# Editing a nanobody against a plasmid stabilization protein

The target is a plasmid stabilization protein from unclassified Elusimicrobiota.

Target sequence: MPSRGLFFSPRSRRDLKALSRRDQEAILSDIESLASGAGLPAPPKVRKLKNVPNLHRLRTGDYRTIFRLTPGGIFILRVVPRKEFERALSRLWT

Starting nanobody, numbered sequentially along the chain: QVQLVESGGGLVQVGGSLRLSCVVSGSVFNIHLMGWYRQAPGKRREMVADIFDDGLPDYAGSVKGRFTISRDNAKKTSYLQMNNVKPEDTGVYYCRLFSSGSYWGQGTQVTVSS

Backbone model:
Amino acid sequence: MPSRGLFFSPRSRRDLKALSRRDQEAILSDIESLASGAGLPAPPKVRKLKNVPNLHRLRTGDYRTIFRLTPGGIFILRVVPRKEFERALSRLWT
Amino acid sequence: QVQLVESGGGLVQVGGSLRLSCVVSGSVFNIHLMGWYRQAPGKRREMVADIFDDGLPDYAGSVKGRFTISRDNAKKTSYLQMNNVKPEDTGVYYCRLFSSGSYWGQGTQVTVSS
């Protein structure tokens, strides 16, 4: 049952396509679960980010998906390796 | 209800060409990704090609240079142009879309014969 819109930024599309097929599928499966409308998974799977309005991070193995939750839906901003997360996050503020 | 209808499958000779089409019917919110997968008897379903709504395609190594994926966003349709087909291309080809989740077609048979 669809309950939330889903949107991918141009950068997040490129992020996904740079990953192995297996990792892409795992991340898309987790994103599908986000969009199901059953509420956000609890930590550590999904965490709301401090000091940034309406930003969350989804954990899929060694990857982090940065997304915005709005009344209009879920906006996927970035998909990055764990070690690149802080750098990717800092760039979204500019 | 969302339905994906594949067409264009059939028998094709080695070295020949075939064009598959997938038309999406029903109400679907933003089709982000459309793709084609295939499954040969006794093997796992594998990705063949996919394409984001901005037209950026990707291909399995085994088909790169021979197959071309495209999509028509206005018609909610994707196409797989299969050129220079080989016996290993034989299988059932499934259309997939990703919006808020994944939807799959019922599949169309492609058989490559010499």
């Amino acid at each position: 049952m669809p309950s939330r819109g889903l949107f991918f930024s141009p950068r997040s599309r490129r992020d996904l396509k740079a990953l192995s097929r297996r990792d892409q599928e795992a991340i898309l499966s987790d994103i599908e679960s986000l969009a199901s409308g059953a509420g956000l998974p609890a930590p550590p799977k999904v965490r709301k980010l401090k000091n940034v309005p309406n930003l969350h991070r989804l954990r899929t193995g060694d990857y982090r998906t940065i997304f915005r939750l709005t009344p209009g839906g879920i906006f996927i901003l970035r998909v990055v390796p764990r070690k690149e997360f802080e750098r990717a996050l800092s760039r979204l503020w500019t | 209800q969302v339905q994906l209808v594949e067409s264009g499958g059939g028998l094709v000779q080695v070295g020949g060409s075939l064009r598959l089409s997938c038309v999406v019917s029903g109400s679907v919110f933003n089709i982000h990704l459309m793709g084609w997968y295939r499954q040969a008897p006794g093997k796992r379903r594998e990705m063949v090609a996919d394409i984001f709504d901005d037209g950026l395609p990707d291909y399995a190594g085994s088909v790169k240079g021979r197959f071309t994926i495209s999509r028509d966003n206005a018609k909610k349709t994707s196409y797989l142009q299969m050129n220079n087909v080989k016996p290993e291309d034989t299988g059932v080809y499934y259309c997939r879309l990703f919006s808020s989740g994944s939807y799959w077609g019922q599949g169309t048979q492609v058989t490559v014969s010499s």

All structures and binding effects here are computed, not measured, and could be mistaken.

## Trial 1: H32I/L33Y/S100D

In the binder's CDR1, H32 lies against target L6, F7 and F8 and hydrogen-bonds to L6's backbone, while L33 grazes target K17 and L28. CDR3's S100 hydrogen-bonds to target R4's backbone. Does H32I/L33Y/S100D enhance affinity, reduce it or leave it alone?

It reduces predicted affinity. The variant cannot be placed reliably, and any of the edits could be responsible.

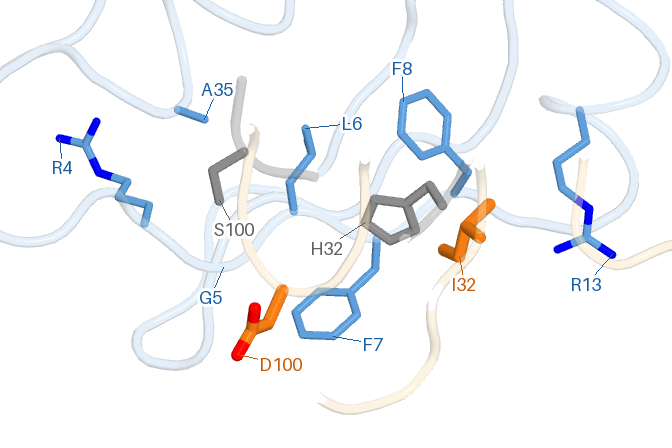
H32I and S100D near target R4 through F8, with old side chains gray, new ones orange and target residues blue. The close-ups each come from a single predicted structure, whose polar contacts are dashed; a bond that most other predictions lack is treated as absent in the text.

## Trial 2: F52E/D53Y

In CDR2, F52 rests on target R13 and K17, and D53 forms a salt bridge with R13. Is the F52E/D53Y variant going to bind worse?

Yes, it is predicted to, and its position is uncertain. Glutamate's negative charge apparently cannot make up for losing both the ring and the original bridge.

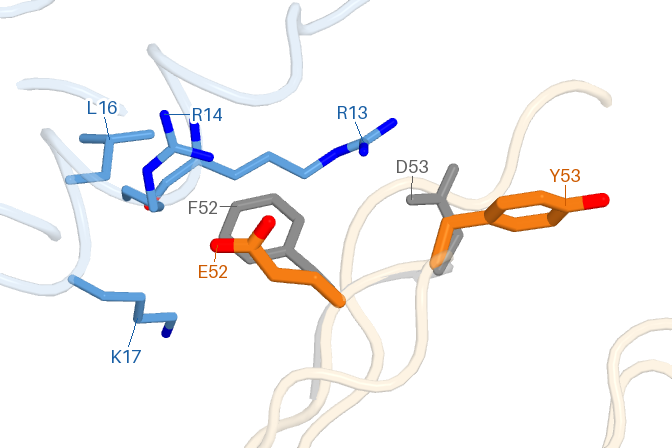
F52E/D53Y, overlaid on the earlier pose, near target R13 and K17.

## Trial 3: S100N

Would S100N, replacing the serine that hydrogen-bonds to target R4's backbone, hurt the binder's grip?

No, predicted binding holds about steady. Asparagine can also donate hydrogen bonds, but the model is too unsure to show whether it does. Serine stays.

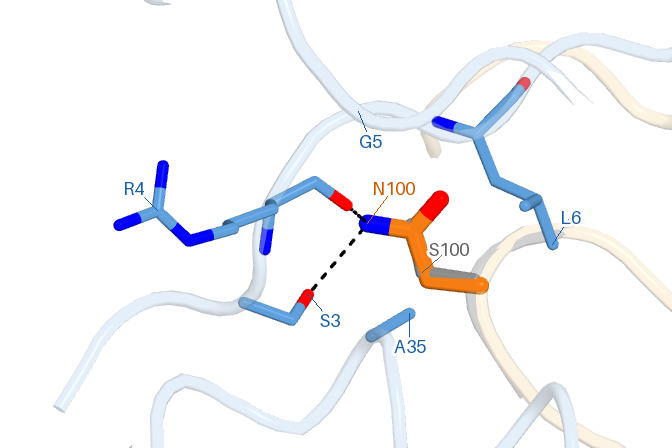
S100N beside target S3, R4 and G5.

## Trial 4: D53E/R96S

Binder D53 pairs with target R13, and CDR3's R96 with target E25. After D53E/R96S, does the binder attach better?

No, less well in the prediction, and no clear arrangement emerges. Serine cannot form a salt bridge and glutamate's extra length may misplace its charge, so both are suspects.

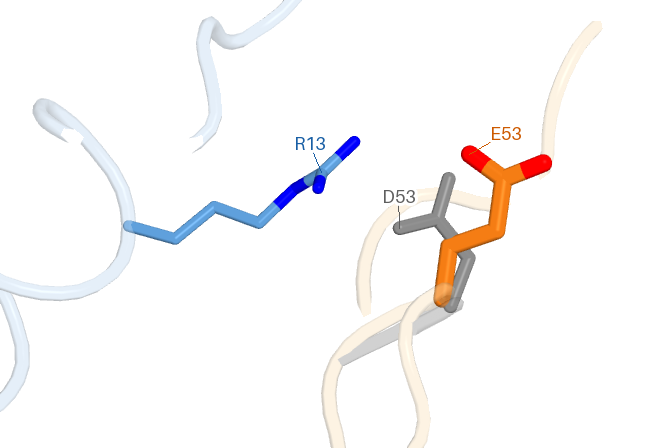
D53E, overlaid on the earlier pose, beside target R13.

## Trial 5: G101R

CDR3's G101 only brushes target E32. Would you keep G101R or drop it?

Keep it: predicted binding improves, and this becomes the working design. The arginine lies against E32, and binder D54 now presses on target R13, though binder F29 leaves target G5. Added contact and a positive charge near an acid may explain the gain, although no salt bridge appears.

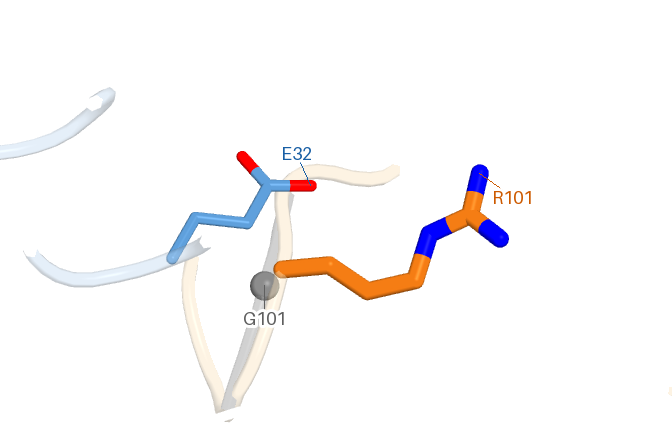
G101R beside target E32.

## Trial 6: N30I/F52D/D53Y

CDR1's N30 skims target L6 and F7, while binder F52 and D53 engage target R13, with F52 also on K17. How does N30I/F52D/D53Y change affinity?

It is expected to lower it sharply, with no dependable placement. As in trial 2, the ring at 52 and the acid at 53 vanish together, a plausible cause.

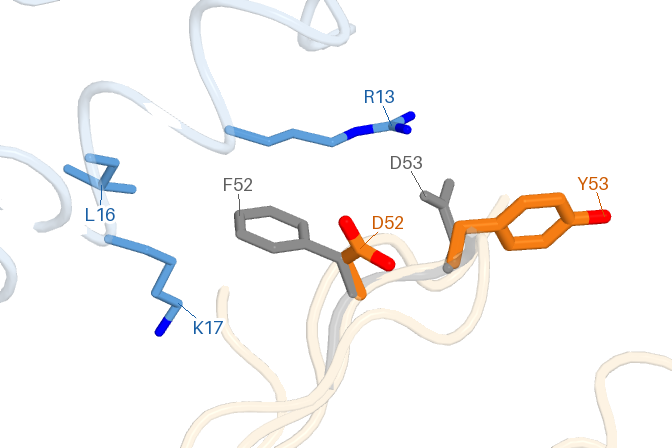
F52D and D53Y, overlaid on the earlier pose, near target R13 and K17.

## Trial 7: F52Y/D54T/S102G

Binder F52 covers target R13 and K17, D54 bridges to R13, and CDR3's S102 grazes target E32. Is F52Y/D54T/S102G enhancing, reducing or neutral for affinity?

Strongly reducing, the prediction says, and the geometry is unresolved. Tyrosine keeps the ring, but its hydroxyl, the lost charge or glycine's flexibility could each be costly.

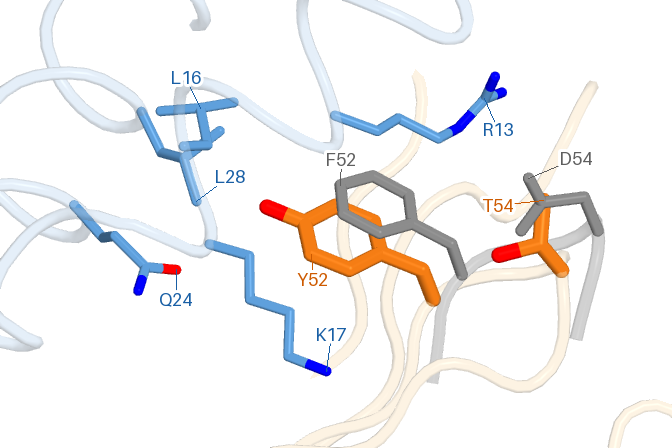
F52Y and D54T near target R13, L16 and K17.

## Trial 8: F52I/D53S/R96K

Binder F52 and D53 hold target R13. Binder R96 bridges to target E25, close to the like charge of target R21. Will F52I/D53S/R96K bind worse?

Yes, far worse by prediction, with no trustworthy pose. Several contacts are disturbed at once, so this trial cannot apportion blame.

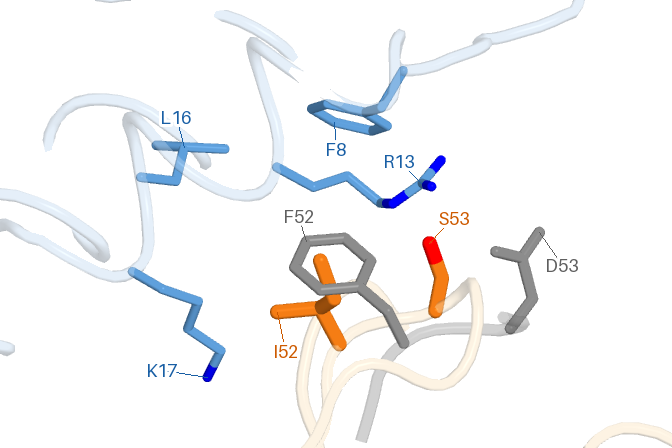
F52I and D53S near target F8, R13 and K17.

## Trial 9: F52I

Would F52I alone, replacing the ring on target R13 and K17, hurt the grip?

Yes, modelled binding weakens greatly, and the binder finds no definite position. Greasiness alone seems insufficient. A flat aromatic face probably suits the long, positively charged arginine and lysine side chains better than branched isoleucine does.

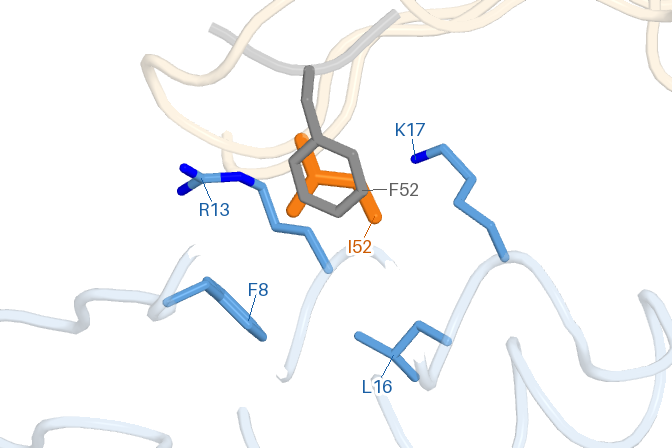
F52I among target F8, R13, L16 and K17.

## Trial 10: R96K

Binder R96 pairs with target E25, near R21. Does the binder attach better after R96K alone?

No, it is predicted to attach less well, and its contacts are unclear. Lysine keeps the charge, so arginine's reach and forked hydrogen-bonding tip probably matter.

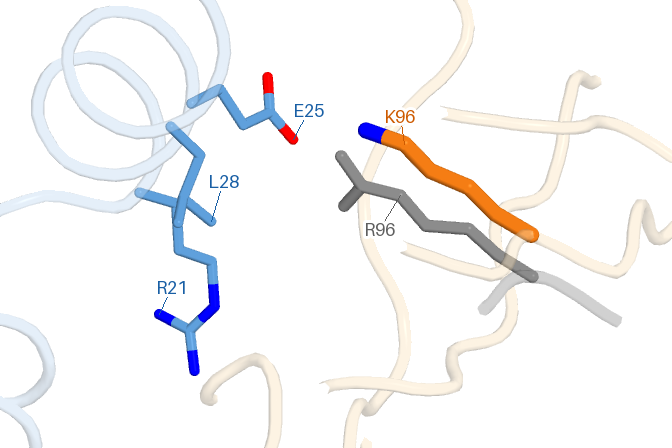
R96K near target R21, E25 and L28.

## Trial 11: H32P/S100T

Binder H32 sits on target L6 and F8 and hydrogen-bonds to L6's backbone. Binder S100 now hydrogen-bonds to target S3. Keep H32P/S100T or drop it?

Keep it: predicted binding improves greatly, giving a new working design. P32 still touches L6 and F8, and binder N30 takes over the bond to L6. T100 meets target A35 and makes a backbone-to-backbone hydrogen bond with target S36. Binder F29 settles on target R4 and G5, while binder R101 leaves target E32.

Proline may stiffen CDR1 in a useful shape, and threonine's methyl may add packing, but their contributions cannot be separated.

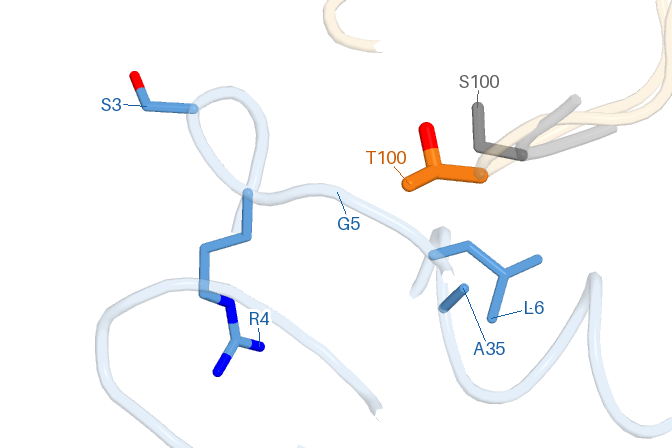
S100T near target S3, G5 and A35.

## Trial 12: N30L/D58L

Binder N30 touches target F7 and bonds to L6's backbone, and CDR2's D58 bridges to target K17 and R21. What does N30L/D58L do to affinity?

It lowers it in the model. The leucines still touch F7 and K17, but the hydrogen bond and salt bridges are gone. Binder L56 gains target R13, while binder F29, P32 and Y37 lose target R4, L6 and E25, respectively. Packing seems a poor substitute for these polar links.

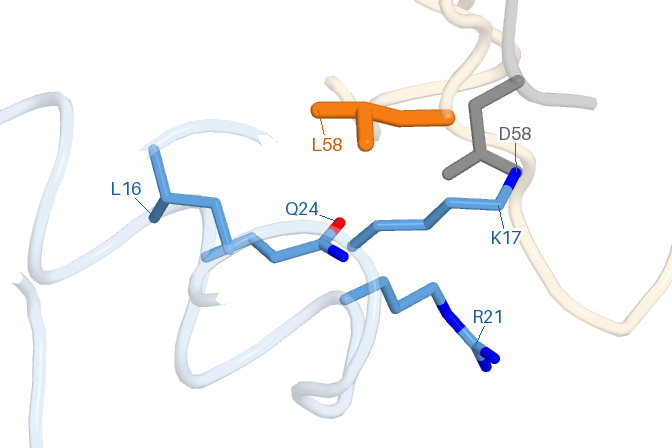
D58L near target K17 and R21.

## Trial 13: L33Y/D53R

Binder L33 now rests on target L28, and D53 pairs with target R13. Is L33Y/D53R affinity-enhancing, reducing or neutral?

It sharply reduces computed affinity, leaving no credible pose. Arginine would face a like charge at R13, and tyrosine may crowd L28.

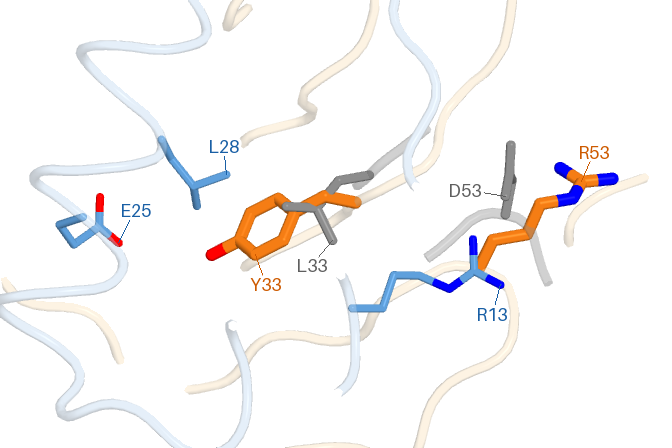
L33Y/D53R near target R13, E25 and L28.

## Trial 14: F29L/D50E/L56R

Binder F29 lies on target R4 and G5. In CDR2, D50 bridges to target K17 and R21, and L56 skims target R13. Is F29L/D50E/L56R going to bind worse?

Yes, much worse in the prediction, with the docking in doubt. A lost ring, a longer acid and a positive charge near R13 are all possible causes.

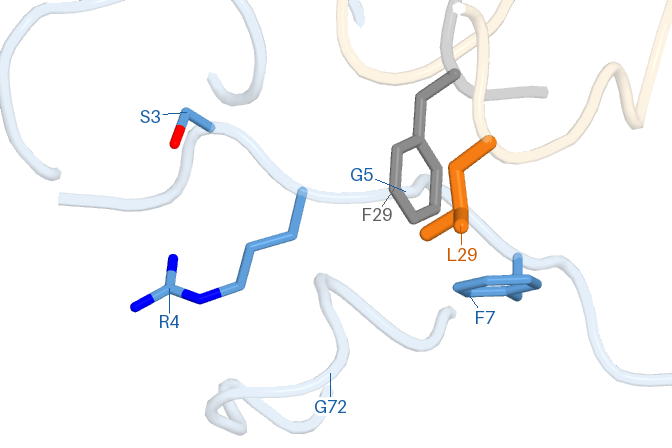
F29L near target R4, G5 and F7.

## Trial 15: F29L/R96I/T100R

Binder F29 contacts target R4 and G5, R96 now bridges to target E25 and E32, and T100 meets target A35 and S36. Would F29L/R96I/T100R hurt the grip?

Yes, it is expected to weaken it severely, and no firm pose results. Isoleucine cannot pair with either glutamate, though the other edits may also contribute.

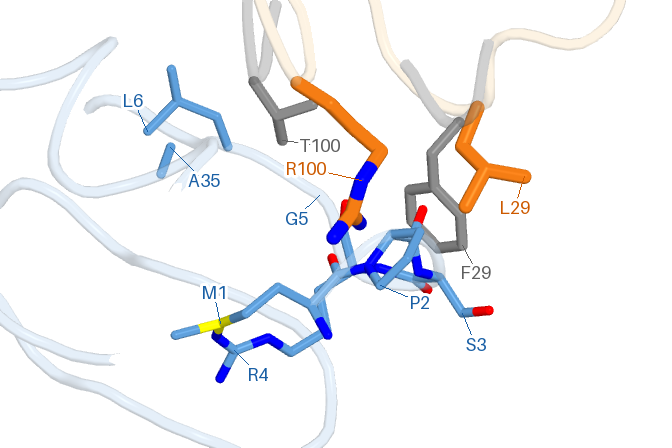
T100R and F29L, overlaid on the earlier pose, near target R4, G5 and A35.

## Trial 16: P32L/R96N/S99I

Binder P32 touches target L6 and F8, R96 holds target E25 and E32, and CDR3's S99 brushes L6. Does P32L/R96N/S99I make the binder attach better?

No, far less well by prediction, and the interface is undetermined. Losing R96's charge and proline's rigidity could both matter.

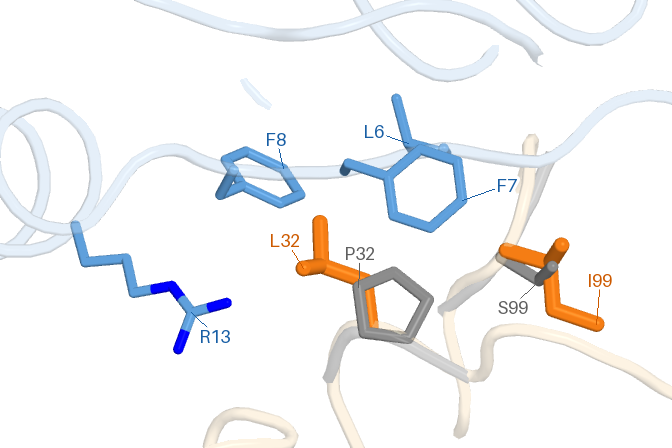
P32L and S99I, overlaid on the earlier pose, near target L6, F7 and F8.

## Trial 17: F29Y/I31L/S102T

Binder F29 rests on target R4 and G5, neighbouring I31 makes no lasting target contact, and S102 now hydrogen-bonds to target E32. Would you keep F29Y/I31L/S102T?

Yes, predicted binding improves, so it becomes the working design. Y29 spreads across target S3, R4, G5 and F7, L31 still has no steady partner, and T102 preserves the bonds to E32. Tyrosine's wider footprint is a plausible explanation, but it is not tested alone.

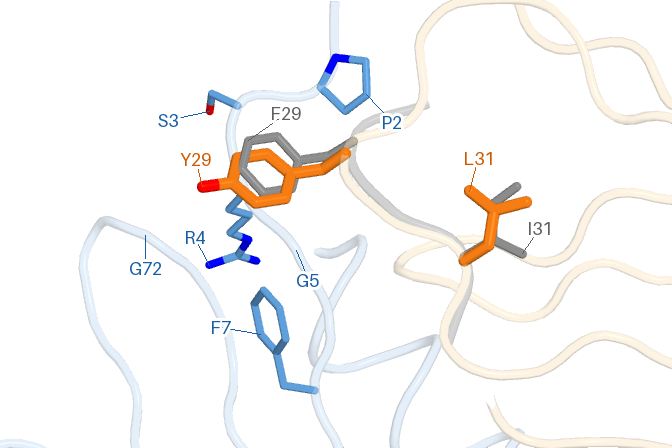
F29Y and I31L near target S3, R4, G5 and F7.

## Trial 18: S27D

CDR1's S27 grazes target M1 and P2. How does S27D change affinity?

It leaves predicted affinity about unchanged, so serine stays. Aspartate touches both residues and hydrogen-bonds to M1's backbone, but contacts with a possibly mobile chain end may be worth little.

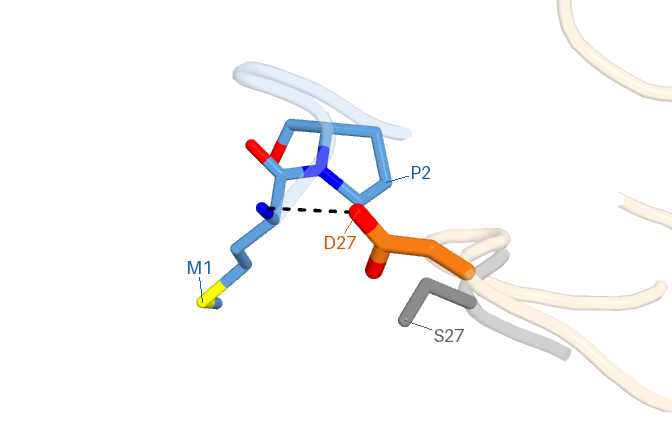
S27D beside target M1 and P2.

## What the target wants

The best design comes from trial 17 and carries F29Y/I31L/H32P/S100T/G101R/S102T. It is predicted to bind far better than the start, with a confidently modelled interface.

Final sequence: QVQLVESGGGLVQVGGSLRLSCVVSGSVYNLPLMGWYRQAPGKRREMVADIFDDGLPDYAGSVKGRFTISRDNAKKTSYLQMNNVKPEDTGVYYCRLFSTRTYWGQGTQVTVSS

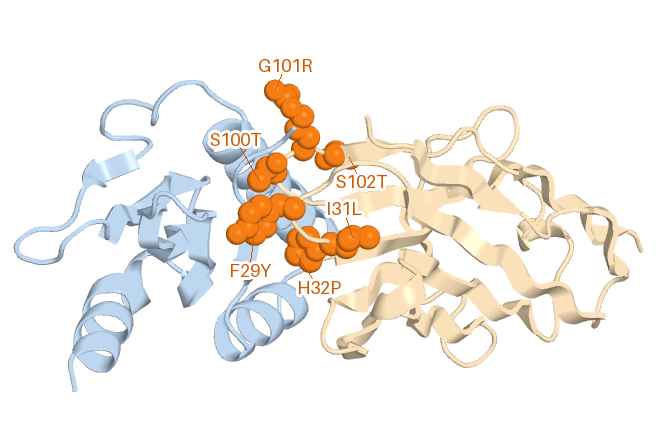
The final complex, with the target pale blue, the binder pale orange and changed side chains as orange spheres.

Against the target's positive patch of R13, K17 and R21, the predictions favor aspartates at binder positions 50, 53, 54 and 58 around phenylalanine at 52. Facing target E25, they favor arginine at 96, with binder Y37 adding a hydrogen bond. The evidence is clearest for F52 and R96, where even conservative single edits lower predicted binding.

Along the target's N-terminal stretch, they favor an aromatic at binder position 29, a hydrogen-bonding asparagine at 30 and compact proline at 32. Binder F98, never edited, spans target L6, F8, L28, I31 and E32. Near target E32, A35 and S36, the preferred CDR3 has threonines at 100 and 102 flanking arginine at 101.

The predictions argue against stripping acids or the ring from CDR2, adding positive charge near target R13, replacing binder R96, or trading polar links for plain hydrophobic contact, though much of that evidence comes from combined edits.